# Side-chain swaps in a minibinder against a Methanobrevibacter protein adenylyltransferase

The starting design was a 94-residue minibinder that laid two helices against a protein adenylyltransferase from Methanobrevibacter, of which the sequence below may be one domain.

Target sequence: MIQVSPDEMEIIINIIQKHAKNCKVLIFGSRLKGNNKKFSDLDLAFICNEGLGLKRRINLDIKFEESDLPYKVDVVDYNEASKEFKKIIDEKNKKIWDNSG

Starting design: MKVKKLTKKEKKFIRAKILWNKEQIKVLKKEFEKLVDLMEEAEEKIKEAEKNGKDAEKYRKKFEYYKEEYYLFYKYFNLLLKRIEKKEKILAAQ

Predicted structure:
Amino acid sequence: MIQVSPDEMEIIINIIQKHAKNCKVLIFGSRLKGNNKKFSDLDLAFICNEGLGLKRRINLDIKFEESDLPYKVDVVDYNEASKEFKKIIDEKNKKIWDNSG
Amino acid sequence: MKVKKLTKKEKKFIRAKILWNKEQIKVLKKEFEKLVDLMEEAEEKIKEAEKNGKDAEKYRKKFEYYKEEYYLFYKYFNLLLKRIEKKEKILAAQ
Repeated sequence: MIQVSPDEMEIIINIIQKHAKNCKVLIFGSRLKGNNKKFSDLDLAFICNEGLGLKRRINLDIKFEESDLPYKVDVVDYNEASKEFKKIIDEKNKKIWDNSG
Repeated sequence: MKVKKLTKKEKKFIRAKILWNKEQIKVLKKEFEKLVDLMEEAEEKIKEAEKNGKDAEKYRKKFEYYKEEYYLFYKYFNLLLKRIEKKEKILAAQ
């Protein structure tokens, strides 16, 4: 279960679609479990065909920070995440967007 | 002000996010160095062109582009510092 409203999801997908072409995007972390604290961070992992890259990662994080979302969004480039961080992401996630292929 | 009690798994997750943010700061510091070098190079080319009576506009545009990137990266650097500080406070309160 994802604790993101339909209106919030629309904002999220709009930003992803505009700034992260050729990527698969996963929600992980506390909002996936359905009993997270109100206003806890939304954690997004980006898996992109040739990597997300520094500039796209920066633009995404800033665009989410500037958005009307009522919580912070943490953007992670999966390809650059440590082995341990990848294990955390892989353990439990849900795909919310895929235009990689 | 009540302290939220975190599970062992939640603490591990927060530490992983801190490490991720700190690694991005290291990357940004290297990028700042590159941008400074590029801006200095553009300034030198501006000086050379003006000394020789040539048009320096191409190099002025490069300088402004690198300067704009510098400010964008600086904005993000401050965002990462705030994220790290918040998460470190959460762990310290445990």

On binder helix 1, Phe13 and Trp20 rested near target Phe28 and Phe85, respectively, and binder Lys17 paired with target Asp41, Asp43 and Asp74. Helix 2 followed the target helix bearing Lys55, Ile58 and Asp61. All structures and binding outcomes described here were computed, not measured.

## Helix 1 and the adjoining loop

The first design combined p.Phe13Leu with p.Glu69Asp and ranked better than the start. Binder residue 13 stayed against target Phe28 and Gly29 but gave up target Ile88, which binder Lys12 now touched. On helix 2, the shorter Asp69 preserved the salt bridge to target Lys55. Leucine may have fitted the target loop more easily than a rigid ring, although neither swap was tested alone. Both were carried into the parent sequence, the best design so far and the basis for the next comparison.

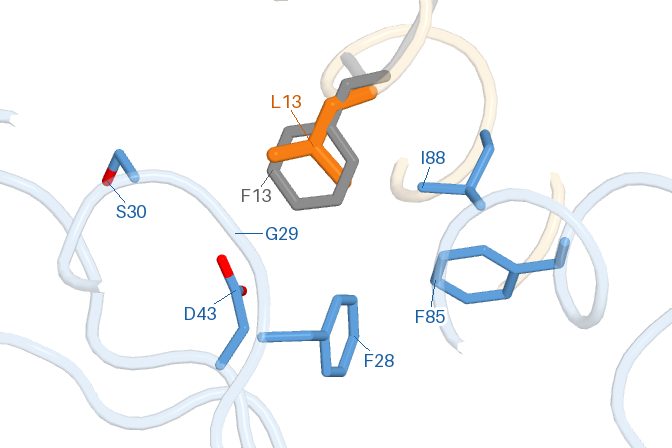
Binder p.Phe13Leu near target Phe28, Gly29 and Ile88, with the old side chain in gray, the new one in orange and target residues in blue. These views use one predicted model apiece and draw its polar contacts as dashes; the description keeps to bonds found in a majority of the models.

The loop swap p.Lys4Gln was predicted to be harmless, but brought no gain and was not kept. Glutamine still lay against target Lys37 while removing a positive charge from its vicinity, suggesting that repulsion there had cost little.

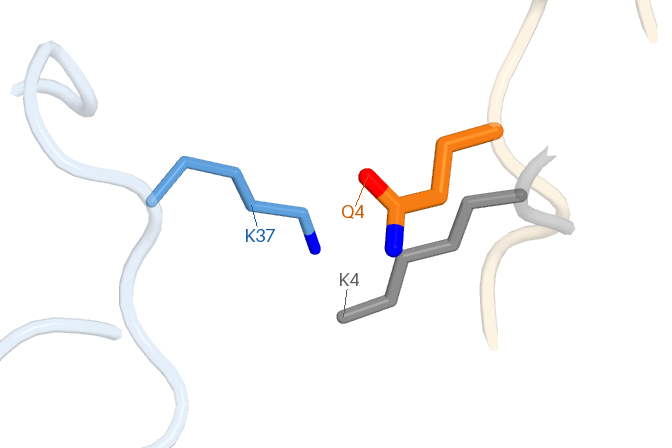
Binder p.Lys4Gln beside target Lys37.

Pairing p.Lys9Arg with p.Leu13Gly gave a far poorer predicted binder. Binder residue 9 lost its salt bridge to target Glu91 and approached the like-charged target Lys33. Glycine vacated the surface of target Phe28 and Gly29, and binder Lys17 lost its pairing with target Asp41 and Asp74. Lost packing, a more flexible helix and charge repulsion could each have contributed. The parent sequence stood.

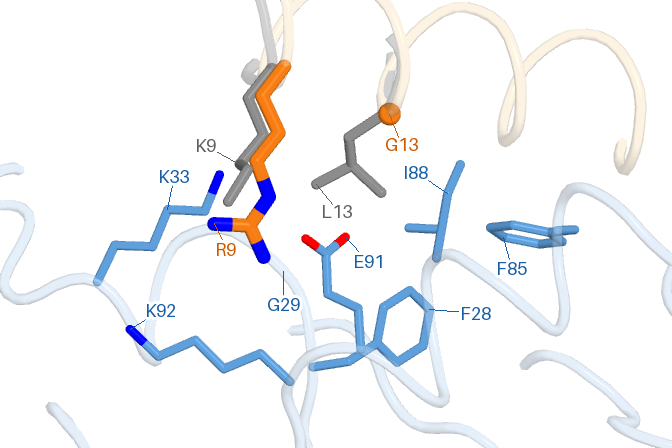
Binder p.Leu13Gly and p.Lys9Arg with target Phe28, Gly29, Lys33 and Glu91.

## The target helix from Leu54 to Glu66

The design carrying p.Glu31Arg and p.Leu79Val was inferior by the score and was dropped. Binder residue 31 touched target Leu54 with either charge, whereas Val79 no longer held leucine's contacts with target Asp61 and Glu65. The shorter reach of valine, which also suits helices less well, offered a plausible explanation, but the charge reversal could not be excluded.

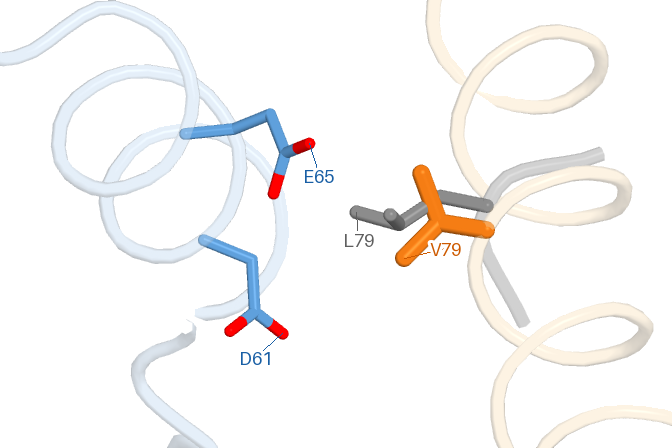
Binder p.Leu79Val opposite target Asp61 and Glu65.

On its own, p.Tyr76Asp was predicted to be helpful. The binder's tyrosine had lain against target Ile58 and hydrogen-bonded to target Asp61. Aspartate remained in contact with both, losing the hydrogen bond but forming a salt bridge to target Arg57. That pairing apparently outweighed the cost of placing an acid near target Asp61 and the loss of the bridge from binder Lys17 to target Asp41. The swap joined the parent sequence.

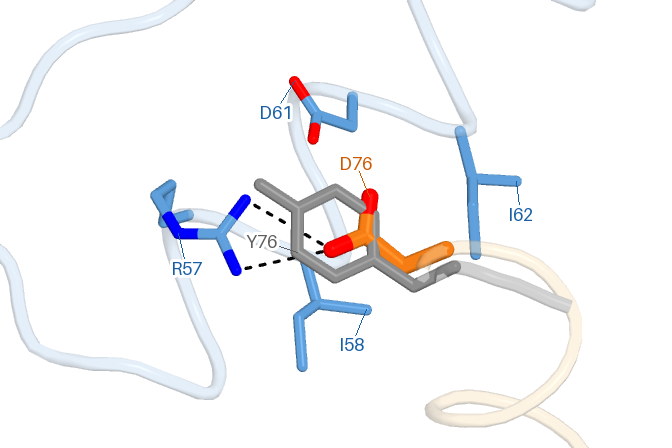
Binder p.Tyr76Asp among target Arg57, Ile58, Asp61 and Ile62.

## The margins of the interface and helix 2

With p.Ile14Thr, the ranking hardly moved, and isoleucine was retained. Neither side chain at this helix 1 position engaged the target consistently, which probably explained the indifference to added polarity.

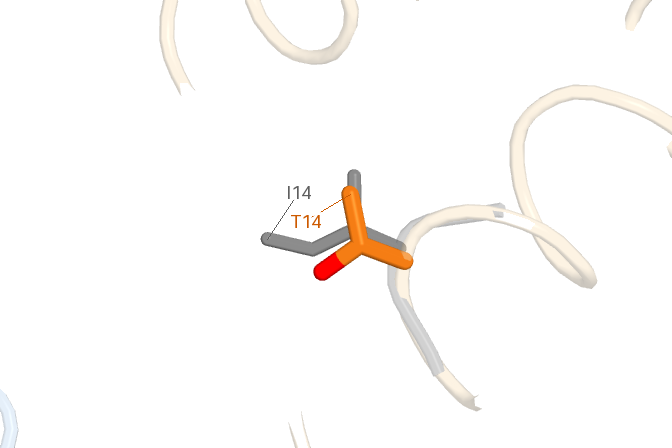
Binder p.Ile14Thr, with no target residue near enough to be drawn.

Together, p.Phe73Leu and p.Lys75Arg ranked about level with the parent sequence and were not adopted. Binder Leu73 still met target Ile58 but lacked the ring's contact with target Leu54. Binder Arg75 did what lysine had done, lying along target Ile62 and pairing with target Glu66. Each swap preserved the broad chemistry of its position.

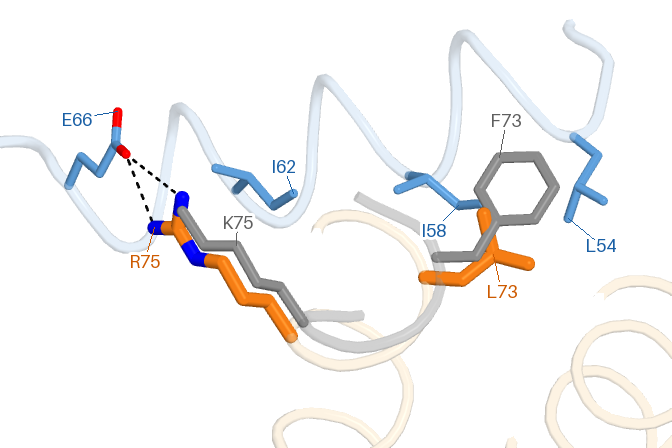
Binder p.Lys75Arg and p.Phe73Leu with target Leu54, Ile58, Ile62 and Glu66.

The swap p.Asp69Asn was neutral by the score, so aspartate stayed. The similarly sized amide reduced a salt bridge with target Lys55 to a glancing contact, implying that this charge pair contributed little.

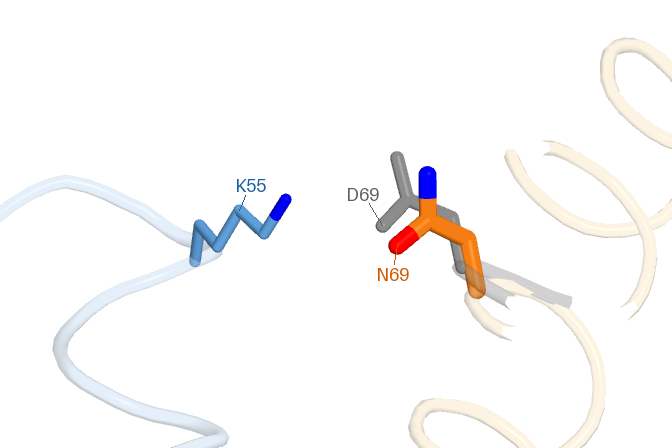
Binder p.Asp69Asn beside target Lys55.

A design with p.Leu72Ala and p.Lys87Phe was neither a better nor a poorer predicted binder, and was set aside. Binder Ala72 only grazed target Ile62, on which leucine had rested, and phenylalanine gave up the salt bridges from binder Lys87 to target Asp41 and Asp74. The contacts did not explain why these losses were tolerated.

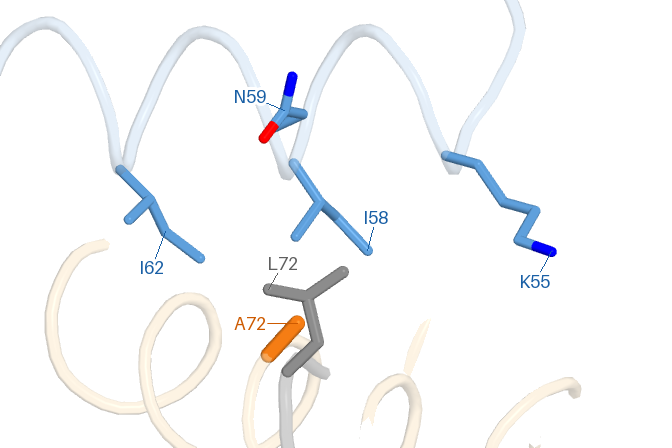
Binder p.Leu72Ala near target Ile58 and Ile62.

## The acidic patch and target Phe85

Introducing p.Lys17Arg left the rank essentially unchanged. Arginine maintained lysine's salt bridges to target Asp43 and Asp74 and its contact with target Phe85, and also reached target Asp41. Either long, positive side chain seemed to suit this acidic patch, with no evident reward for the extra pairing. The parent sequence kept lysine.

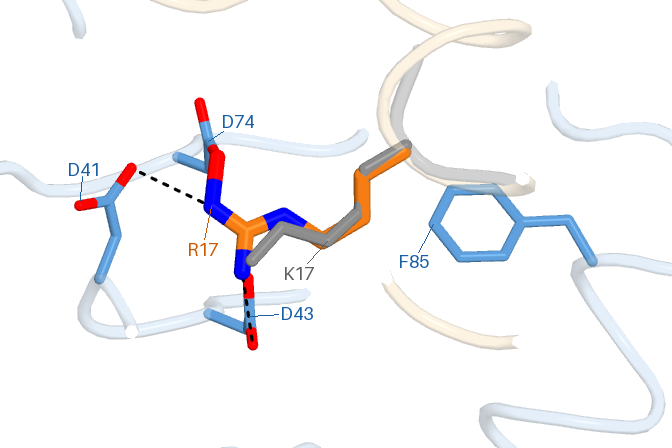
Binder p.Lys17Arg with target Asp41, Asp43, Asp74 and Phe85.

The combination of p.Trp20Arg and p.Leu80His was predicted to be harmful and was discarded. The binder's tryptophan had spanned target Arg57, Val76, Asp77, Glu80, Ala81 and Phe85. Of these, arginine retained only Val76 and Phe85, although it preserved the hydrogen bond to the target Val75 backbone and added a salt bridge to target Asp74. Binder His80 hydrogen-bonded to target Arg57, which leucine had scarcely reached. The new polar contacts probably could not replace the broad indole surface, though the swaps were not separated.

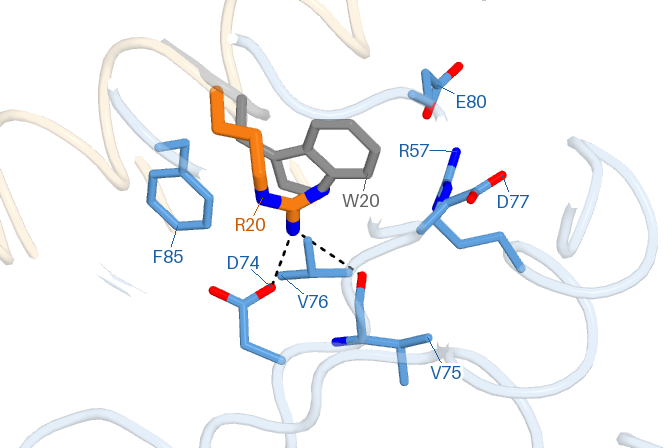
Binder p.Trp20Arg among target Arg57, Asp74, Val75, Val76 and Phe85.

With p.Lys17Tyr and p.Gln24Trp, the design ranked far worse and was not carried forward. It could not be placed reliably on the target, so its contacts were unknown. In the parent sequence, binder Lys17 had paired with target Asp43 and Asp74, and binder Gln24 had hydrogen-bonded to target Arg57. Bulky aromatics may have disrupted either interaction or crowded the site.

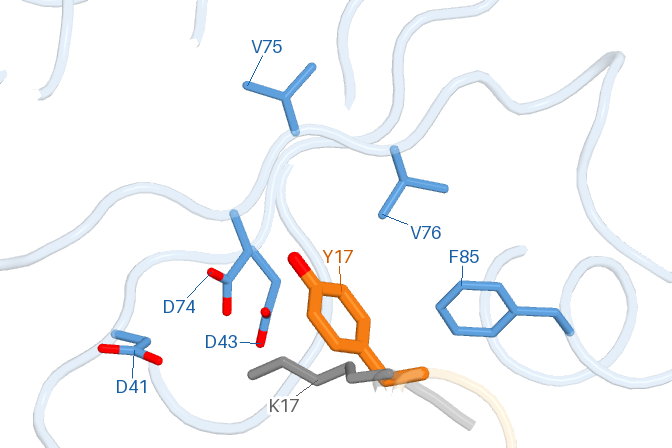
Binder p.Lys17Tyr with target Asp41, Asp43, Asp74 and Phe85.

## The polar rim

The swaps p.Lys4Pro and p.Lys12Ala were predicted to be harmless, and the parent sequence remained as it was. In the binder loop, proline settled against target Lys37, whereas lysine had only brushed target Asn36. Binder Ala12 lost a salt bridge to target Glu84 and most of the contact with target Ile88. Those interactions may have been dispensable, or proline may have offset their loss.

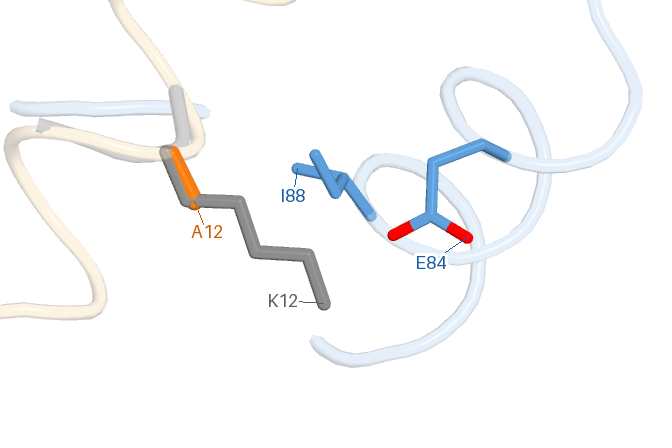
Binder p.Lys12Ala opposite target Glu84 and Ile88.

No appreciable change in rank followed p.Asp69Gln, which was not retained. Like asparagine before it, glutamine left only a faint contact with target Lys55 in place of the salt bridge. The two amides together suggested that binder position 69 did not need a charge.

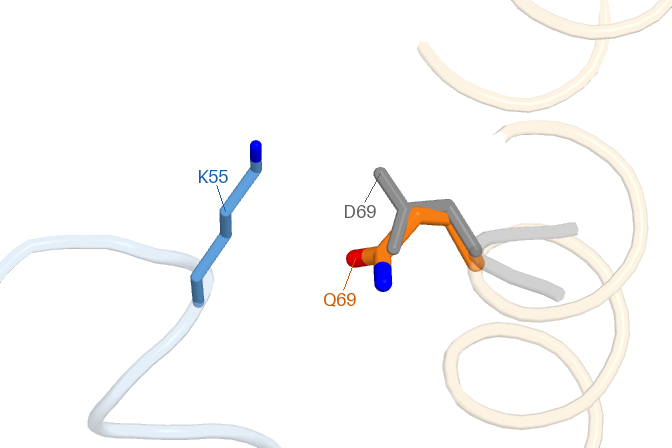
Binder p.Asp69Gln beside target Lys55.

## The target strand at Val73 and the surrounding helices

The design combining p.Leu72Ile and p.Arg83Lys was superior by the score and became the parent sequence. Binder Ile72 only skimmed target Ile58 and Ile62, whereas leucine had packed against the latter. Binder Lys83 kept arginine's salt bridge to target Asp61 and its hydrogen bond to the target Val73 backbone, but lost the pairing with target Asp74. These thinner contacts did not account for the gain, and neither swap could be credited alone.

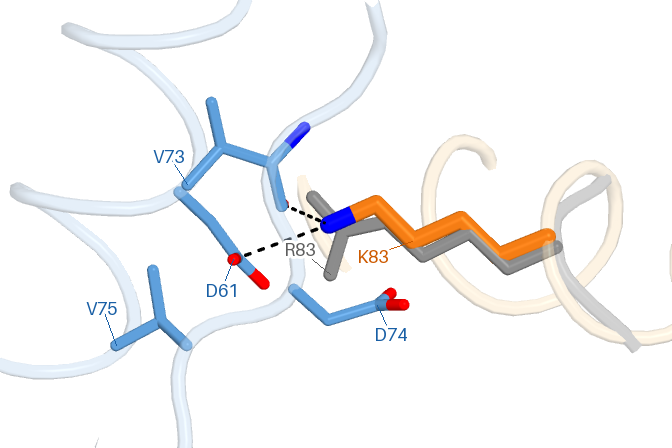
Binder p.Arg83Lys with target Asp61, Val73 and Asp74.

Applying p.Phe73Gln and p.Lys83Trp produced a much poorer predicted binder, and neither was kept. No dependable binding arrangement emerged. Binder Phe73 had covered target Leu54, Lys55 and Ile58, while binder Lys83 had linked target Asp61 to the target Val73 backbone. Putting a polar group on the nonpolar patch, a large uncharged ring in the polar site, or both may have unsettled the interface.

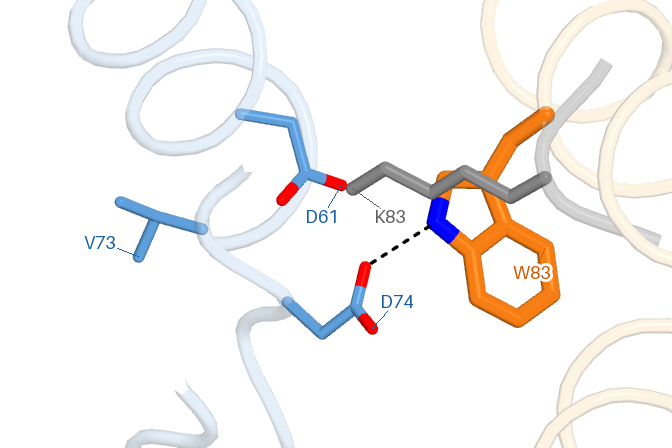
Binder p.Lys83Trp with target Asp61, Val73 and Asp74.

The pair p.Lys12Ser and p.Glu31Trp ranked on a par with the parent sequence and was left out. Serine largely withdrew from target Glu84 and Ile88, where lysine had rested, and binder Leu79 lost touch with target Asp61. Tryptophan met target Leu54 as glutamate had, with no apparent benefit from its larger surface in this pairing.

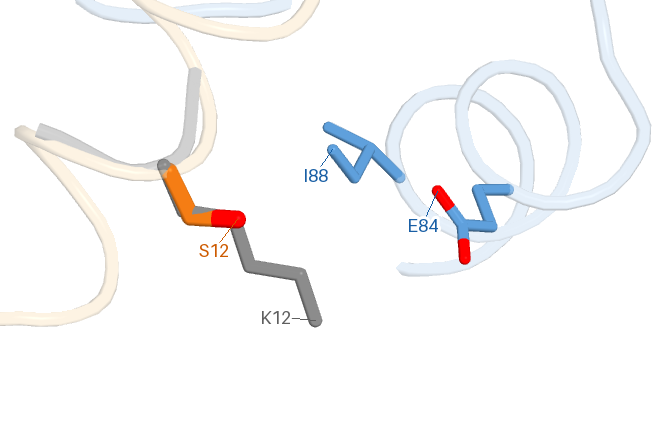
Binder p.Lys12Ser opposite target Glu84 and Ile88.

## The interface as a whole

The best design carried p.Phe13Leu, p.Glu69Asp, p.Leu72Ile, p.Tyr76Asp and p.Arg83Lys. It ranked far better than the start, and its interface was predicted with confidence.

Final design: MKVKKLTKKEKKLIRAKILWNKEQIKVLKKEFEKLVDLMEEAEEKIKEAEKNGKDAEKYRKKFEYYKEDYYIFYKDFNLLLKKIEKKEKILAAQ

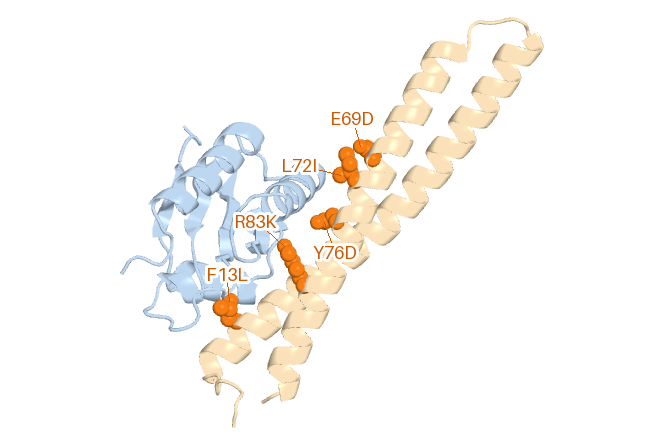
The final complex, with the target in pale blue, the binder in pale orange and side chains that differ from the start as orange spheres.

On binder helix 1, the predictions favored leucine at position 13 against target Phe28 and Gly29, lysine or arginine at 17 for the target's aspartates, and tryptophan at 20 across target Val76 and Phe85, with binder Gln24 hydrogen-bonding to target Arg57. On helix 2, they favored a nonpolar side chain at 73 over target Ile58, aspartate at 76 for target Arg57, leucine at 79 reaching target Glu65, and lysine at 83 between target Asp61 and Val73. Only the gain from binder Asp76 was isolated; most other preferences were inferred from paired swaps.

Binder positions 4, 12, 14, 69, 72 and 87 tolerated change, and several salt bridges at the rim appeared optional. The predictions disfavored designs that stripped away the side chain at binder position 13, shortened it at 79, replaced the indole at 20, made 73 polar, or put bulky aromatics at the polar positions 17, 24 and 83.